# Antibody Fv edits against type III pantothenate kinase

The target is type III pantothenate kinase (coaX) from Pseudoalteromonas translucida.

Target sequence: MKLLIDVGNTSLKAKLWQNEQVQACDLNNLPWHAITHVIYACVGRSELLNAILAQAAFNSISCFEAKVTKTLGGLTCAYEHFNNLGIDRWLALIASFTLYPNKACIVVDAGTATTIDVLNCDGQHLGGWILPGLDLMTRSLTQNTQRVFDDENTPFTNQLGINTPNGLKNGALVATIGAINQAKPYLNDKNTQIIFAGGYGSLLQQQFKESIFDPMLVIKGLNYWYELDENSNKL

Starting Fv, numbered sequentially along each chain: VH: EVQLVQSGAEVKKPGSSVKVSCKASGGTFSSYAISWVRQAPGQGLEWMGVIIPIFGTANYAQKFQGRVTITADESTSTAYMELSSLRSEDTAVYYCARDYYDSSGYYLDYWGQGTLVTVSS VL: NFMLTQPHSVSESPGKTVTISCTRSSGSIASNYVQWYQQRPGSAPTTVIYEDNQRPSGVPDRFSGSIDSSSNSASLTISGLKTEDEADYYCQSYDYSNHWVVFGGGTKLTVL

Predicted starting complex, target first:
Amino acid sequence: MKLLIDVGNTSLKAKLWQNEQVQACDLNNLPWHAITHVIYACVGRSELLNAILAQAAFNSISCFEAKVTKTLGGLTCAYEHFNNLGIDRWLALIASFTLYPNKACIVVDAGTATTIDVLNCDGQHLGGWILPGLDLMTRSLTQNTQRVFDDENTPFTNQLGINTPNGLKNGALVATIGAINQAKPYLNDKNTQIIFAGGYGSLLQQQFKESIFDPMLVIKGLNYWYELDENSNKL
Amino acid sequence: EVQLVQSGAEVKKPGSSVKVSCKASGGTFSSYAISWVRQAPGQGLEWMGVIIPIFGTANYAQKFQGRVTITADESTSTAYMELSSLRSEDTAVYYCARDYYDSSGYYLDYWGQGTLVTVSS
Amino acid sequence: NFMLTQPHSVSESPGKTVTISCTRSSGSIASNYVQWYQQRPGSAPTTVIYEDNQRPSGVPDRFSGSIDSSSNSASLTISGLKTEDEADYYCQSYDYSNHWVVFGGGTKLTVL
Repeated sequence: MKLLIDVGNTSLKAKLWQNEQVQACDLNNLPWHAITHVIYACVGRSELLNAILAQAAFNSISCFEAKVTKTLGGLTCAYEHFNNLGIDRWLALIASFTLYPNKACIVVDAGTATTIDVLNCDGQHLGGWILPGLDLMTRSLTQNTQRVFDDENTPFTNQLGINTPNGLKNGALVATIGAINQAKPYLNDKNTQIIFAGGYGSLLQQQFKESIFDPMLVIKGLNYWYELDENSNKL
Repeated sequence: EVQLVQSGAEVKKPGSSVKVSCKASGGTFSSYAISWVRQAPGQGLEWMGVIIPIFGTANYAQKFQGRVTITADESTSTAYMELSSLRSEDTAVYYCARDYYDSSGYYLDYWGQGTLVTVSS
Repeated sequence: NFMLTQPHSVSESPGKTVTISCTRSSGSIASNYVQWYQQRPGSAPTTVIYEDNQRPSGVPDRFSGSIDSSSNSASLTISGLKTEDEADYYCQSYDYSNHWVVFGGGTKLTVL
């Protein structure tokens, strides 16, 4: 089985891959004797990742760090300087390309930032946008204006706000929905799959008919990256 | 800044055991890789084993397998090395050291001051 | 598994350059990073080179590390030798098959 590790800005996510499926794991009780590979991506600090990599080495387990490339298995990165694309965005594109072959995709990762990436049906990444995530949008106003305040019990909805917390939260959601809708003209709408990941991915998915929420999208992308790039870098 | 402070020198008789402590400060102890390295008088450095406290399982150099026990106590941020069935050849300075590691590499970046263990009849 | 072999001793005059070799017995020297430690008498070792050729903060730039794949060796080079450089020097790498940490046998540097 493979150990898949995604180190994001705020947390580390670890899962096992066996029988073409993502499985839960407990970091305090990893089946080190059954793990054959550690596949990981890191966008920030992680002493815990470093500990996992050291323990893998103690057990003679090969570790592979996912990297952005200009092309991979028919997928082409839009960025001129492809190393400037975040690895999480690349992994989400790899997963979308693999899971929805011959489909144009709008890939939305709704985390600390909201990223929107556009992939045509031929595997060409056309580019995308980076927005503040829903929480960051609301905090930017409450921290930088005197008359805007928040109520943590107020939900995000697509309605017009009739009080300040509703206006703040619903405005953030509506702005995010608007950005996603603006991605559609770059593709043929009839065959476009919208795919949501991240902590707010379920909330955003509810705003779009026939869209998909896949909370394991980046994790699946790690496995597919490895399968397409069989000889990874040293530790 | 990481600091490693070891227990004091010990004099032991053959056949007994010794347990050396290594108290860490700075950083996140549960995620440290703590190695133990010894040096007999006039000899080179010899790696004995390592522990990462969060995983609780130590790895030992083949030479020491069966005689050494490496443990960690997260509540006190202290690692321990116990060497049993002592012989005169076990007279050495025993060091703890942190294995620094990240996605780019590994090395022993902070060393304890060393603990002299003398085995004499 | 592999061994790292260093010369037992080297000597050189102040102001000169010395090179200490570290030869890997099997597998490629380039497969795993090489570190170098300095140990003065009565003291714990300290790192002078990590990851083949990187210096920790506070280590003078007259210390340099290199890798030679053709001889399957790493080298520590110390230029502008000073009497304070007199110490034992150890190379170190990793062997994930049988040993986690492998040290060379050490080299005594004498500055005459």

Every structure and every effect on binding described here is computed, not measured.

## Heavy CDR-H2 and the light-chain loops

The first variant combines heavy F55W with light Y96S and W100Y. The starting Fv cannot be placed reliably on the target, so the old residues have no assignable contacts. Predicted binding stays equally poor and the placement uncertain, leaving the starting Fv as the working design.

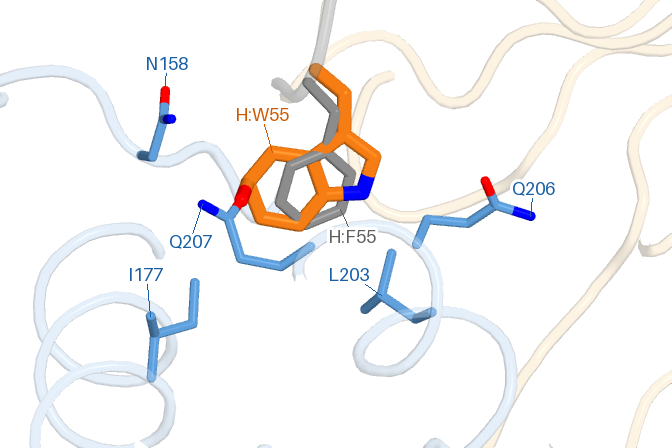
Heavy F55W near target N158, I177, L203, Q206 and Q207, with the old binder overlaid on the new pose (old side chain gray, new orange, target residues blue). Throughout, dashed lines are the polar contacts of just the one model drawn; the discussion ignores those that don't recur across predictions.

Heavy F55D is next tried with light Y33W and Y96M. The computed result is no better, and the edits are dropped. Neither this acidic replacement of heavy F55 nor the earlier larger ring comes with a defined interface.

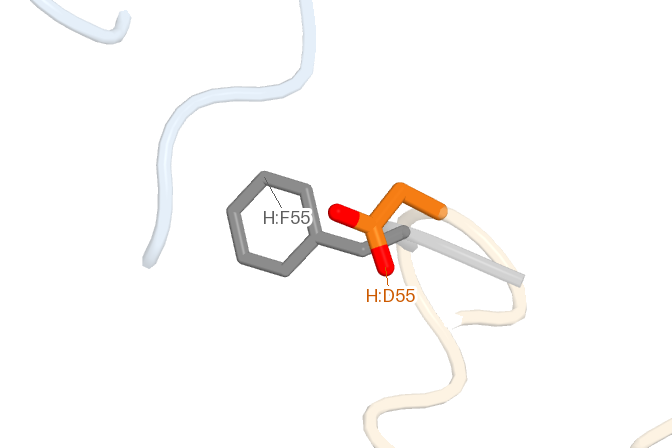
Heavy F55D in overlay, with no target residue close enough to draw.

Heavy V50F and N59T change two other CDR-H2 positions whose partners are unknown. This variant is just as poor a predicted binder as the start, still lacks a dependable placement, and is set aside.

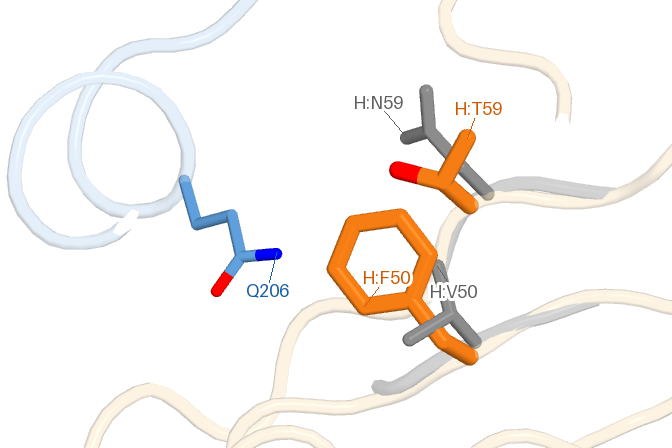
Heavy V50F and N59T in overlay, near target Q206.

Heavy V50R is then combined with light Y96S and W100Y, again on the starting Fv. The set is computed to be favorable and becomes the working design. Its position on the target remains uncertain, so contacts cannot explain the gain. The same light edits brought no benefit alongside heavy F55W, which points toward the arginine without isolating it.

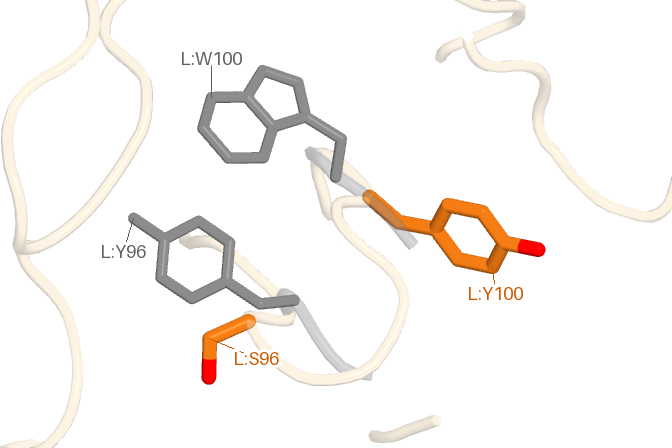
Light Y96S and W100Y in overlay, with no target residue in drawing range.

## Heavy position 50 and the CDR3 loops

Heavy R50V restores the valine, while heavy Y100R and L108F alter CDR-H3; none of the old residues has a known partner. The combination is predicted to be harmful and is discarded. No trustworthy complex emerges to show why.

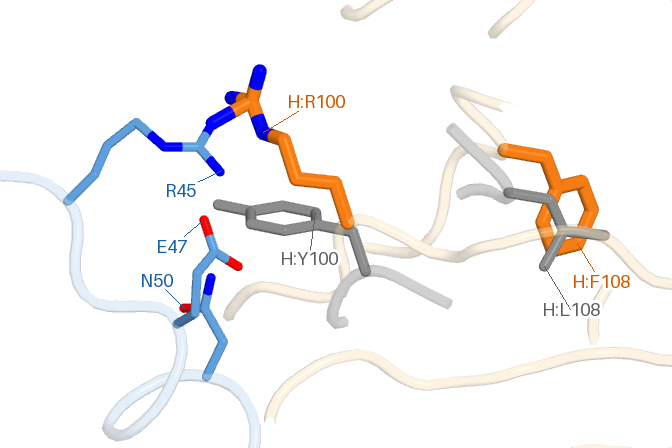
Heavy Y100R and L108F with target R45, E47 and N50.

Another variant pairs heavy R50V with heavy N59Y, replacing a small amide with an aromatic ring. It is a poorer predicted binder than the working design, which is retained. The binding site is again unresolved.

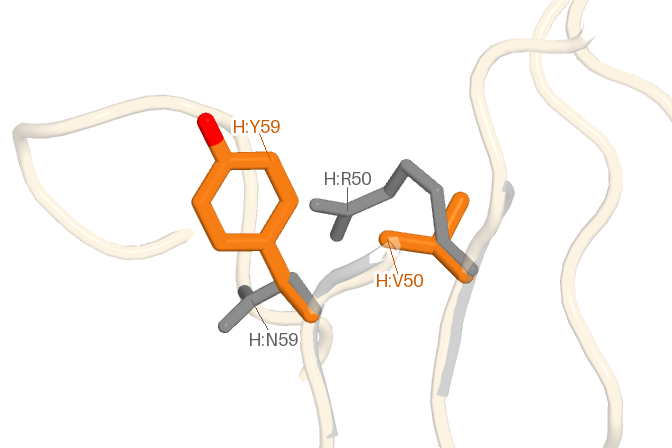
Heavy N59Y and R50V in overlay, without nearby target residues.

Heavy R50V is also tried with light H99W in CDR-L3. This pair is computed to be unfavorable and is not kept. Although the placement is still unreliable, three setbacks sharing R50V suggest that arginine is useful in this background.

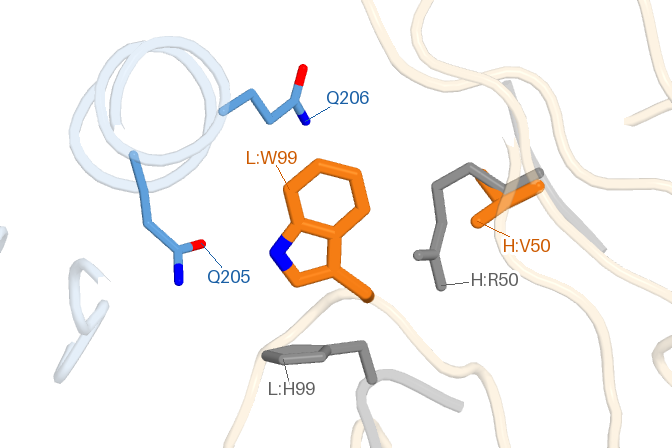
Light H99W and heavy R50V in overlay, near target Q205 and Q206.

## Heavy position 102 and CDR-H1

Heavy D102N, made alone, exchanges a CDR-H3 carboxylate of unknown contacts for a neutral amide of similar size. The edit is predicted to be very helpful and is carried forward. The Fv now takes a defined position, yet heavy N102 makes no lasting contact with the target. The benefit may be indirect, perhaps through less repulsion in a loop that also carries heavy D99.

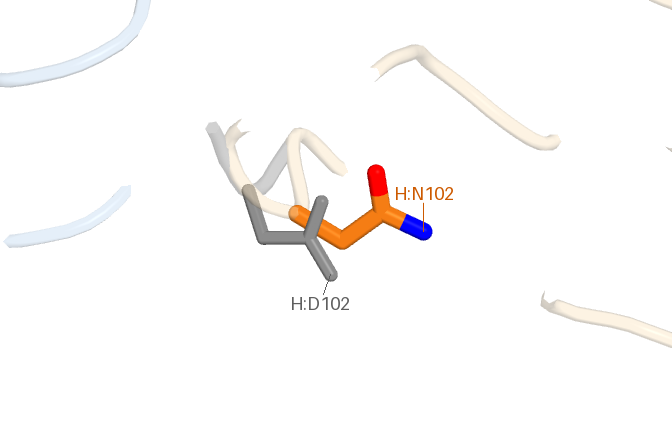
Heavy D102N, with no target residue close enough to draw.

Heavy R50I and N102D replace two residues that do not consistently touch the target. The result is a far poorer predicted binder, and both edits are dropped. The defined placement disappears, as might be expected from undoing D102N, although the isoleucine may contribute.

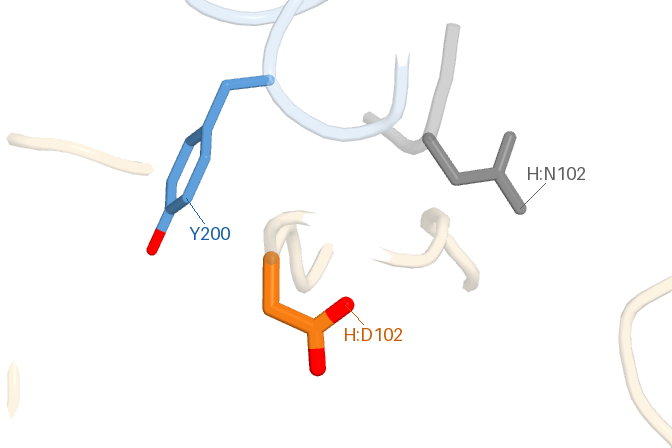
Heavy N102D in overlay, near target Y200.

The next variant carries heavy S30I, R50V and N102D, all at positions without persistent target contacts. It is computed to be strongly unfavorable, so the working design stands. The Fv again loses its settled position, and the restored aspartate is a plausible shared cause.

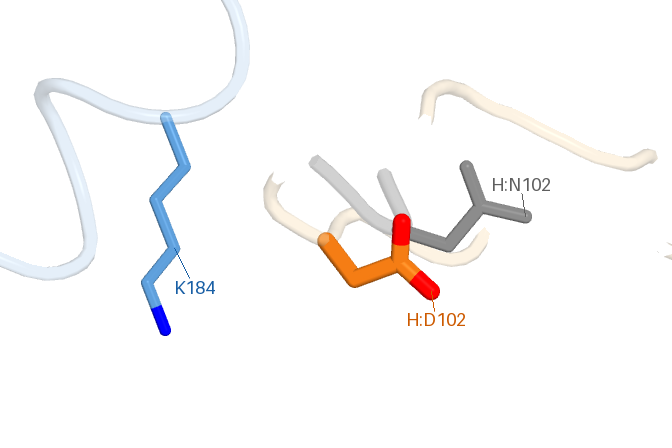
Heavy N102D in overlay, near target K184.

Heavy S31T adds a methyl group to a CDR-H1 serine that rests against target E47 and L48. Predicted to be helpful, it joins the working design. The threonine lies against target L48 and A51, a nonpolar helical patch that probably suits the methyl. Elsewhere, light H99 gains a hydrogen bond to the backbone of target A57, while heavy T57 loses its hydrogen bond to target Q55 and its packing against Q55 and F58.

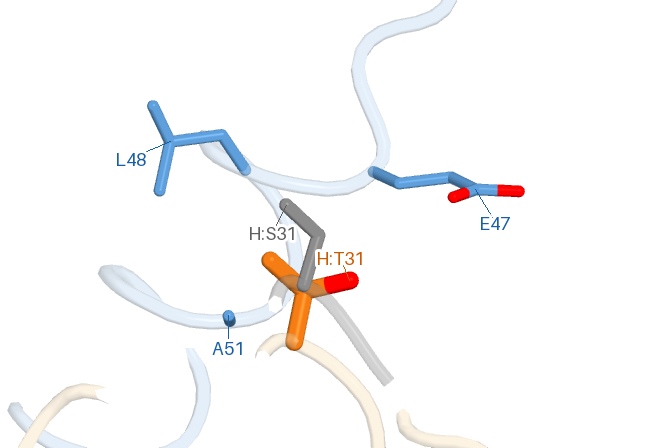
Heavy S31T with target E47, L48 and A51.

## Around target F58 and the ends of CDR-H3

Heavy T31S, R50W and N102D are made together. Beforehand, heavy T31 touches target L48 and A51, heavy R50 lies against target F58, and heavy N102 has no regular partner. The set is predicted to be very harmful and is rejected. The complex becomes uncertain; with two helpful edits reversed at once, the tryptophan cannot be judged separately.

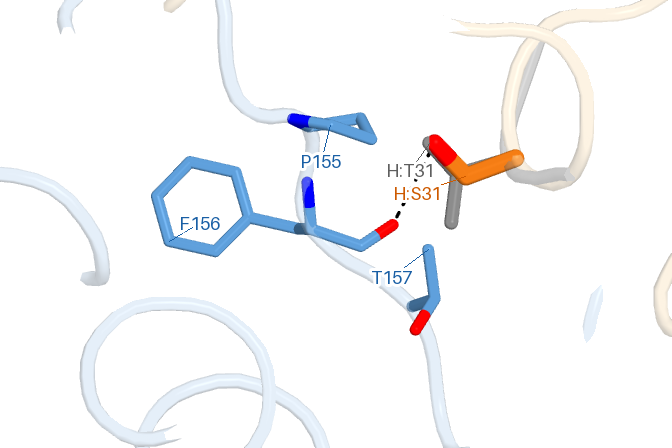
Heavy T31S in overlay, near target P155, F156 and T157.

A broader variant combines heavy T31S, R50V, D99G, N102D and L108F. Of the old residues, only T31 and R50 steadily touch the target, as just described. This is a better predicted binder and becomes the working design. Heavy S31 only grazes target E47 and A51, and heavy V50 sits against target F58. Heavy N59 gains hydrogen bonds to target Q55 and N59, and light Y94 now meets target F58.

Heavy G99, D102 and F108 have no stable target contacts. Glycine, perhaps aided by phenylalanine, may reshape CDR-H3 and lower its charge enough to accommodate D102, but no single edit can be credited.

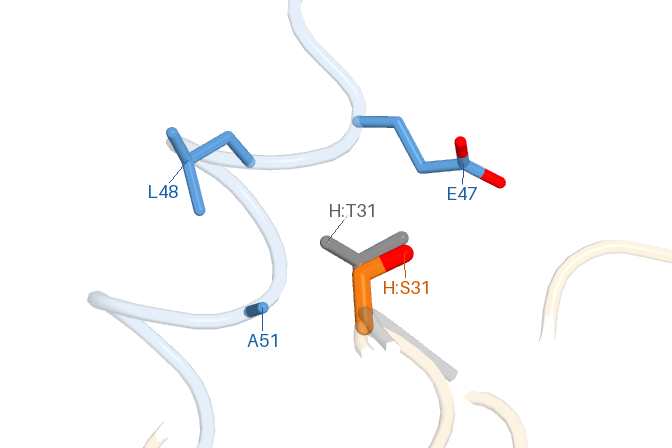
Heavy T31S with target E47, L48 and A51.

Heavy G99D changes a residue with no direct partner, and the accompanying heavy Y106W enlarges a ring that contacts target F58. The pair is computed to be highly unfavorable and is not adopted. Heavy W106 still reaches F58, and heavy D99 makes no sustained contact. However, hydrogen bonds are lost from the heavy I54 backbone to target N28 and from heavy N59 to target Q55 and N59. Either edit may shift how CDR-H2 meets the target.

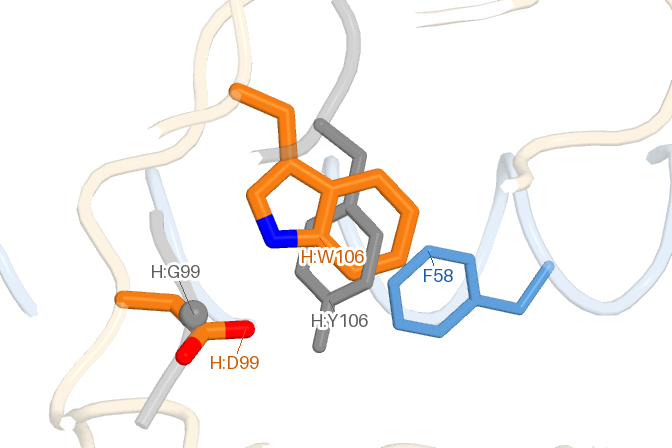
Heavy Y106W and G99D with target F58.

Heavy G99D, Y100W and F108L follow. Heavy Y100 brushes target N50, while the other two residues lack steady partners. The variant is a much poorer predicted binder and is discarded. It can no longer be placed reliably. Both variants that restore heavy D99 fare badly, suggesting a preference for glycine, though neither tests it alone.

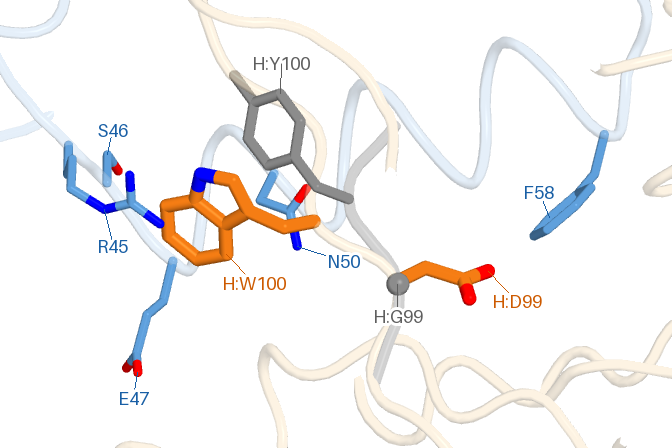
Heavy Y100W and G99D in overlay, with target R45, S46, E47, N50 and F58.

## The tips of CDR-H3 and CDR-H2

Heavy D102N, S103R and Y106F alter two residues without lasting contacts and the tyrosine beside target F58. Together they are predicted to be harmless but offer no clear gain, so the working design is unchanged. Heavy N102 still has no regular partner, heavy R103 skims target E65, and heavy F106 keeps the F58 contact. The tyrosine hydroxyl may be dispensable, and neutralizing position 102 may matter less once heavy D99 is gone.

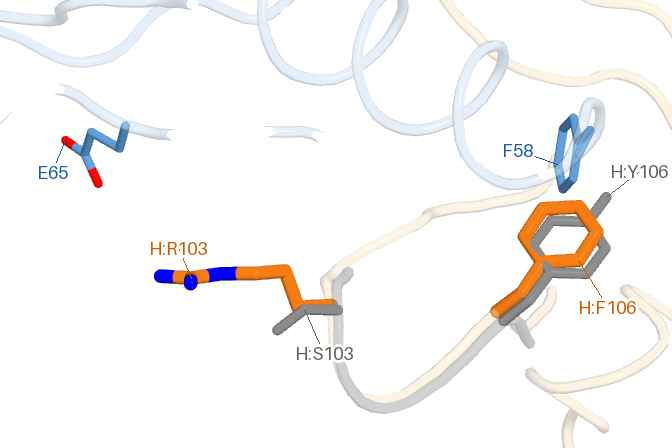
Heavy Y106F and S103R with target F58 and E65.

Heavy I54T and F55M edit the tip of CDR-H2. The I54 backbone hydrogen-bonds to target N28, and the F55 ring nestles among target L30, W32, A51, I52 and Q55. The pair is computed to be strongly unfavorable and is dropped. No dependable placement remains. Flexible methionine probably fills this largely hydrophobic pocket less well than a flat ring, although the threonine could also disturb the loop.

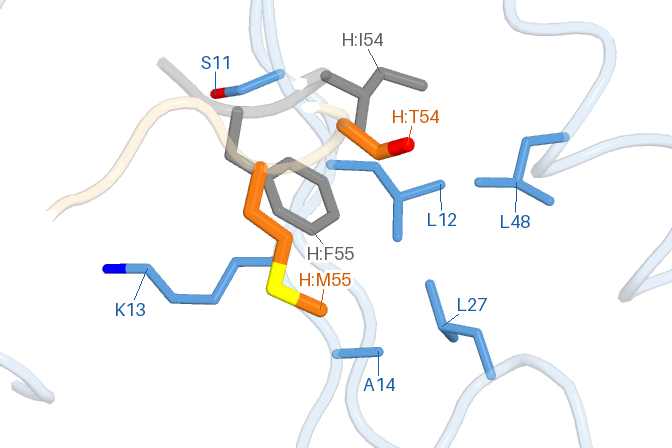
Heavy F55M and I54T in overlay, with target S11, L12, K13, A14, L27 and L48.

Heavy D102S is combined with heavy S103R and Y106F; among the old residues, only Y106 holds a target contact, with F58. This variant is a poorer predicted binder and is not kept. Heavy S102 lightly touches target N50, heavy R103 grazes target Y40 and E65, and heavy F106 stays against F58. Heavy Y32 loses its hydrogen bond and packing with target E47, and heavy I54 loses its backbone bond to target N28.

Only position 102 separates this variant from the earlier harmless trio, so serine appears less suitable than asparagine here. Both are neutral, which implies that side-chain shape matters as well as charge.

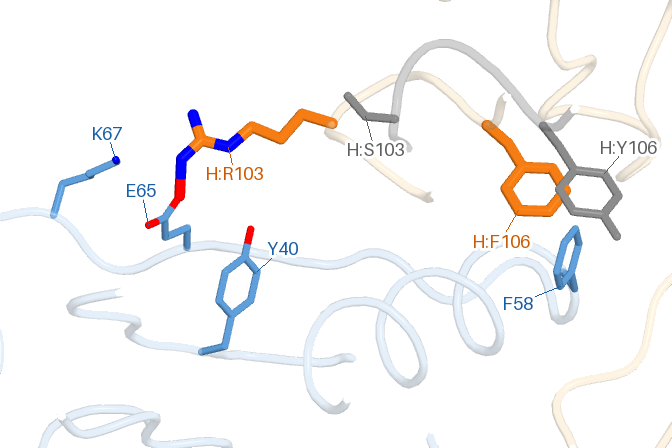
Heavy Y106F and S103R with target Y40, F58, E65 and K67.

## The whole interface

The best design carries heavy D99G and L108F with light Y96S and W100Y. It is a far better predicted binder than the start, and its interface is modelled with moderate confidence.

Its sequence: VH: EVQLVQSGAEVKKPGSSVKVSCKASGGTFSSYAISWVRQAPGQGLEWMGVIIPIFGTANYAQKFQGRVTITADESTSTAYMELSSLRSEDTAVYYCARGYYDSSGYYFDYWGQGTLVTVSS VL: NFMLTQPHSVSESPGKTVTISCTRSSGSIASNYVQWYQQRPGSAPTTVIYEDNQRPSGVPDRFSGSIDSSSNSASLTISGLKTEDEADYYCQSYDSSNHYVVFGGGTKLTVL

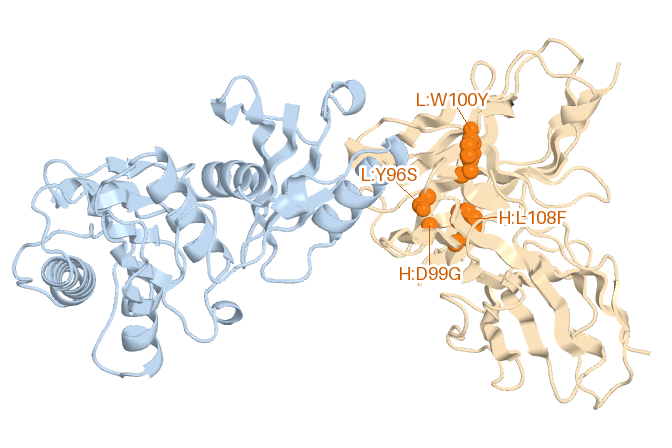
The whole final complex, with the target pale blue, the binder pale orange, and side chains that differ from the start as orange spheres.

The predictions favor a binder that covers the target helix from E47 to N59 with nonpolar and aromatic side chains. Heavy F55 fills the pocket beside target L30 and W32, heavy I52 lies along target A51, A54, Q55 and F58, and heavy Y101 covers target L53, A54 and A57. Target F58 is further enclosed by heavy V50, N59 and Y106 and light Y94; phenylalanine also appears acceptable at heavy 106.

Polar side chains suit the rim, where hydrogen bonds join heavy Y32 to target E47, heavy N59 to target Q55 and N59, heavy framework E74 to target N28, and light H99 to target S60 and the A57 backbone. The backbones of heavy I54 and Y101 bond to target N28 and N50, respectively.

Residues without steady contacts also count: the predictions favor heavy G99 together with F108, or asparagine at heavy 102 when D99 is present. They argue against aspartate at both heavy 99 and 102, serine in place of asparagine at heavy 102, and exchanging heavy I54 and F55 together for threonine and methionine.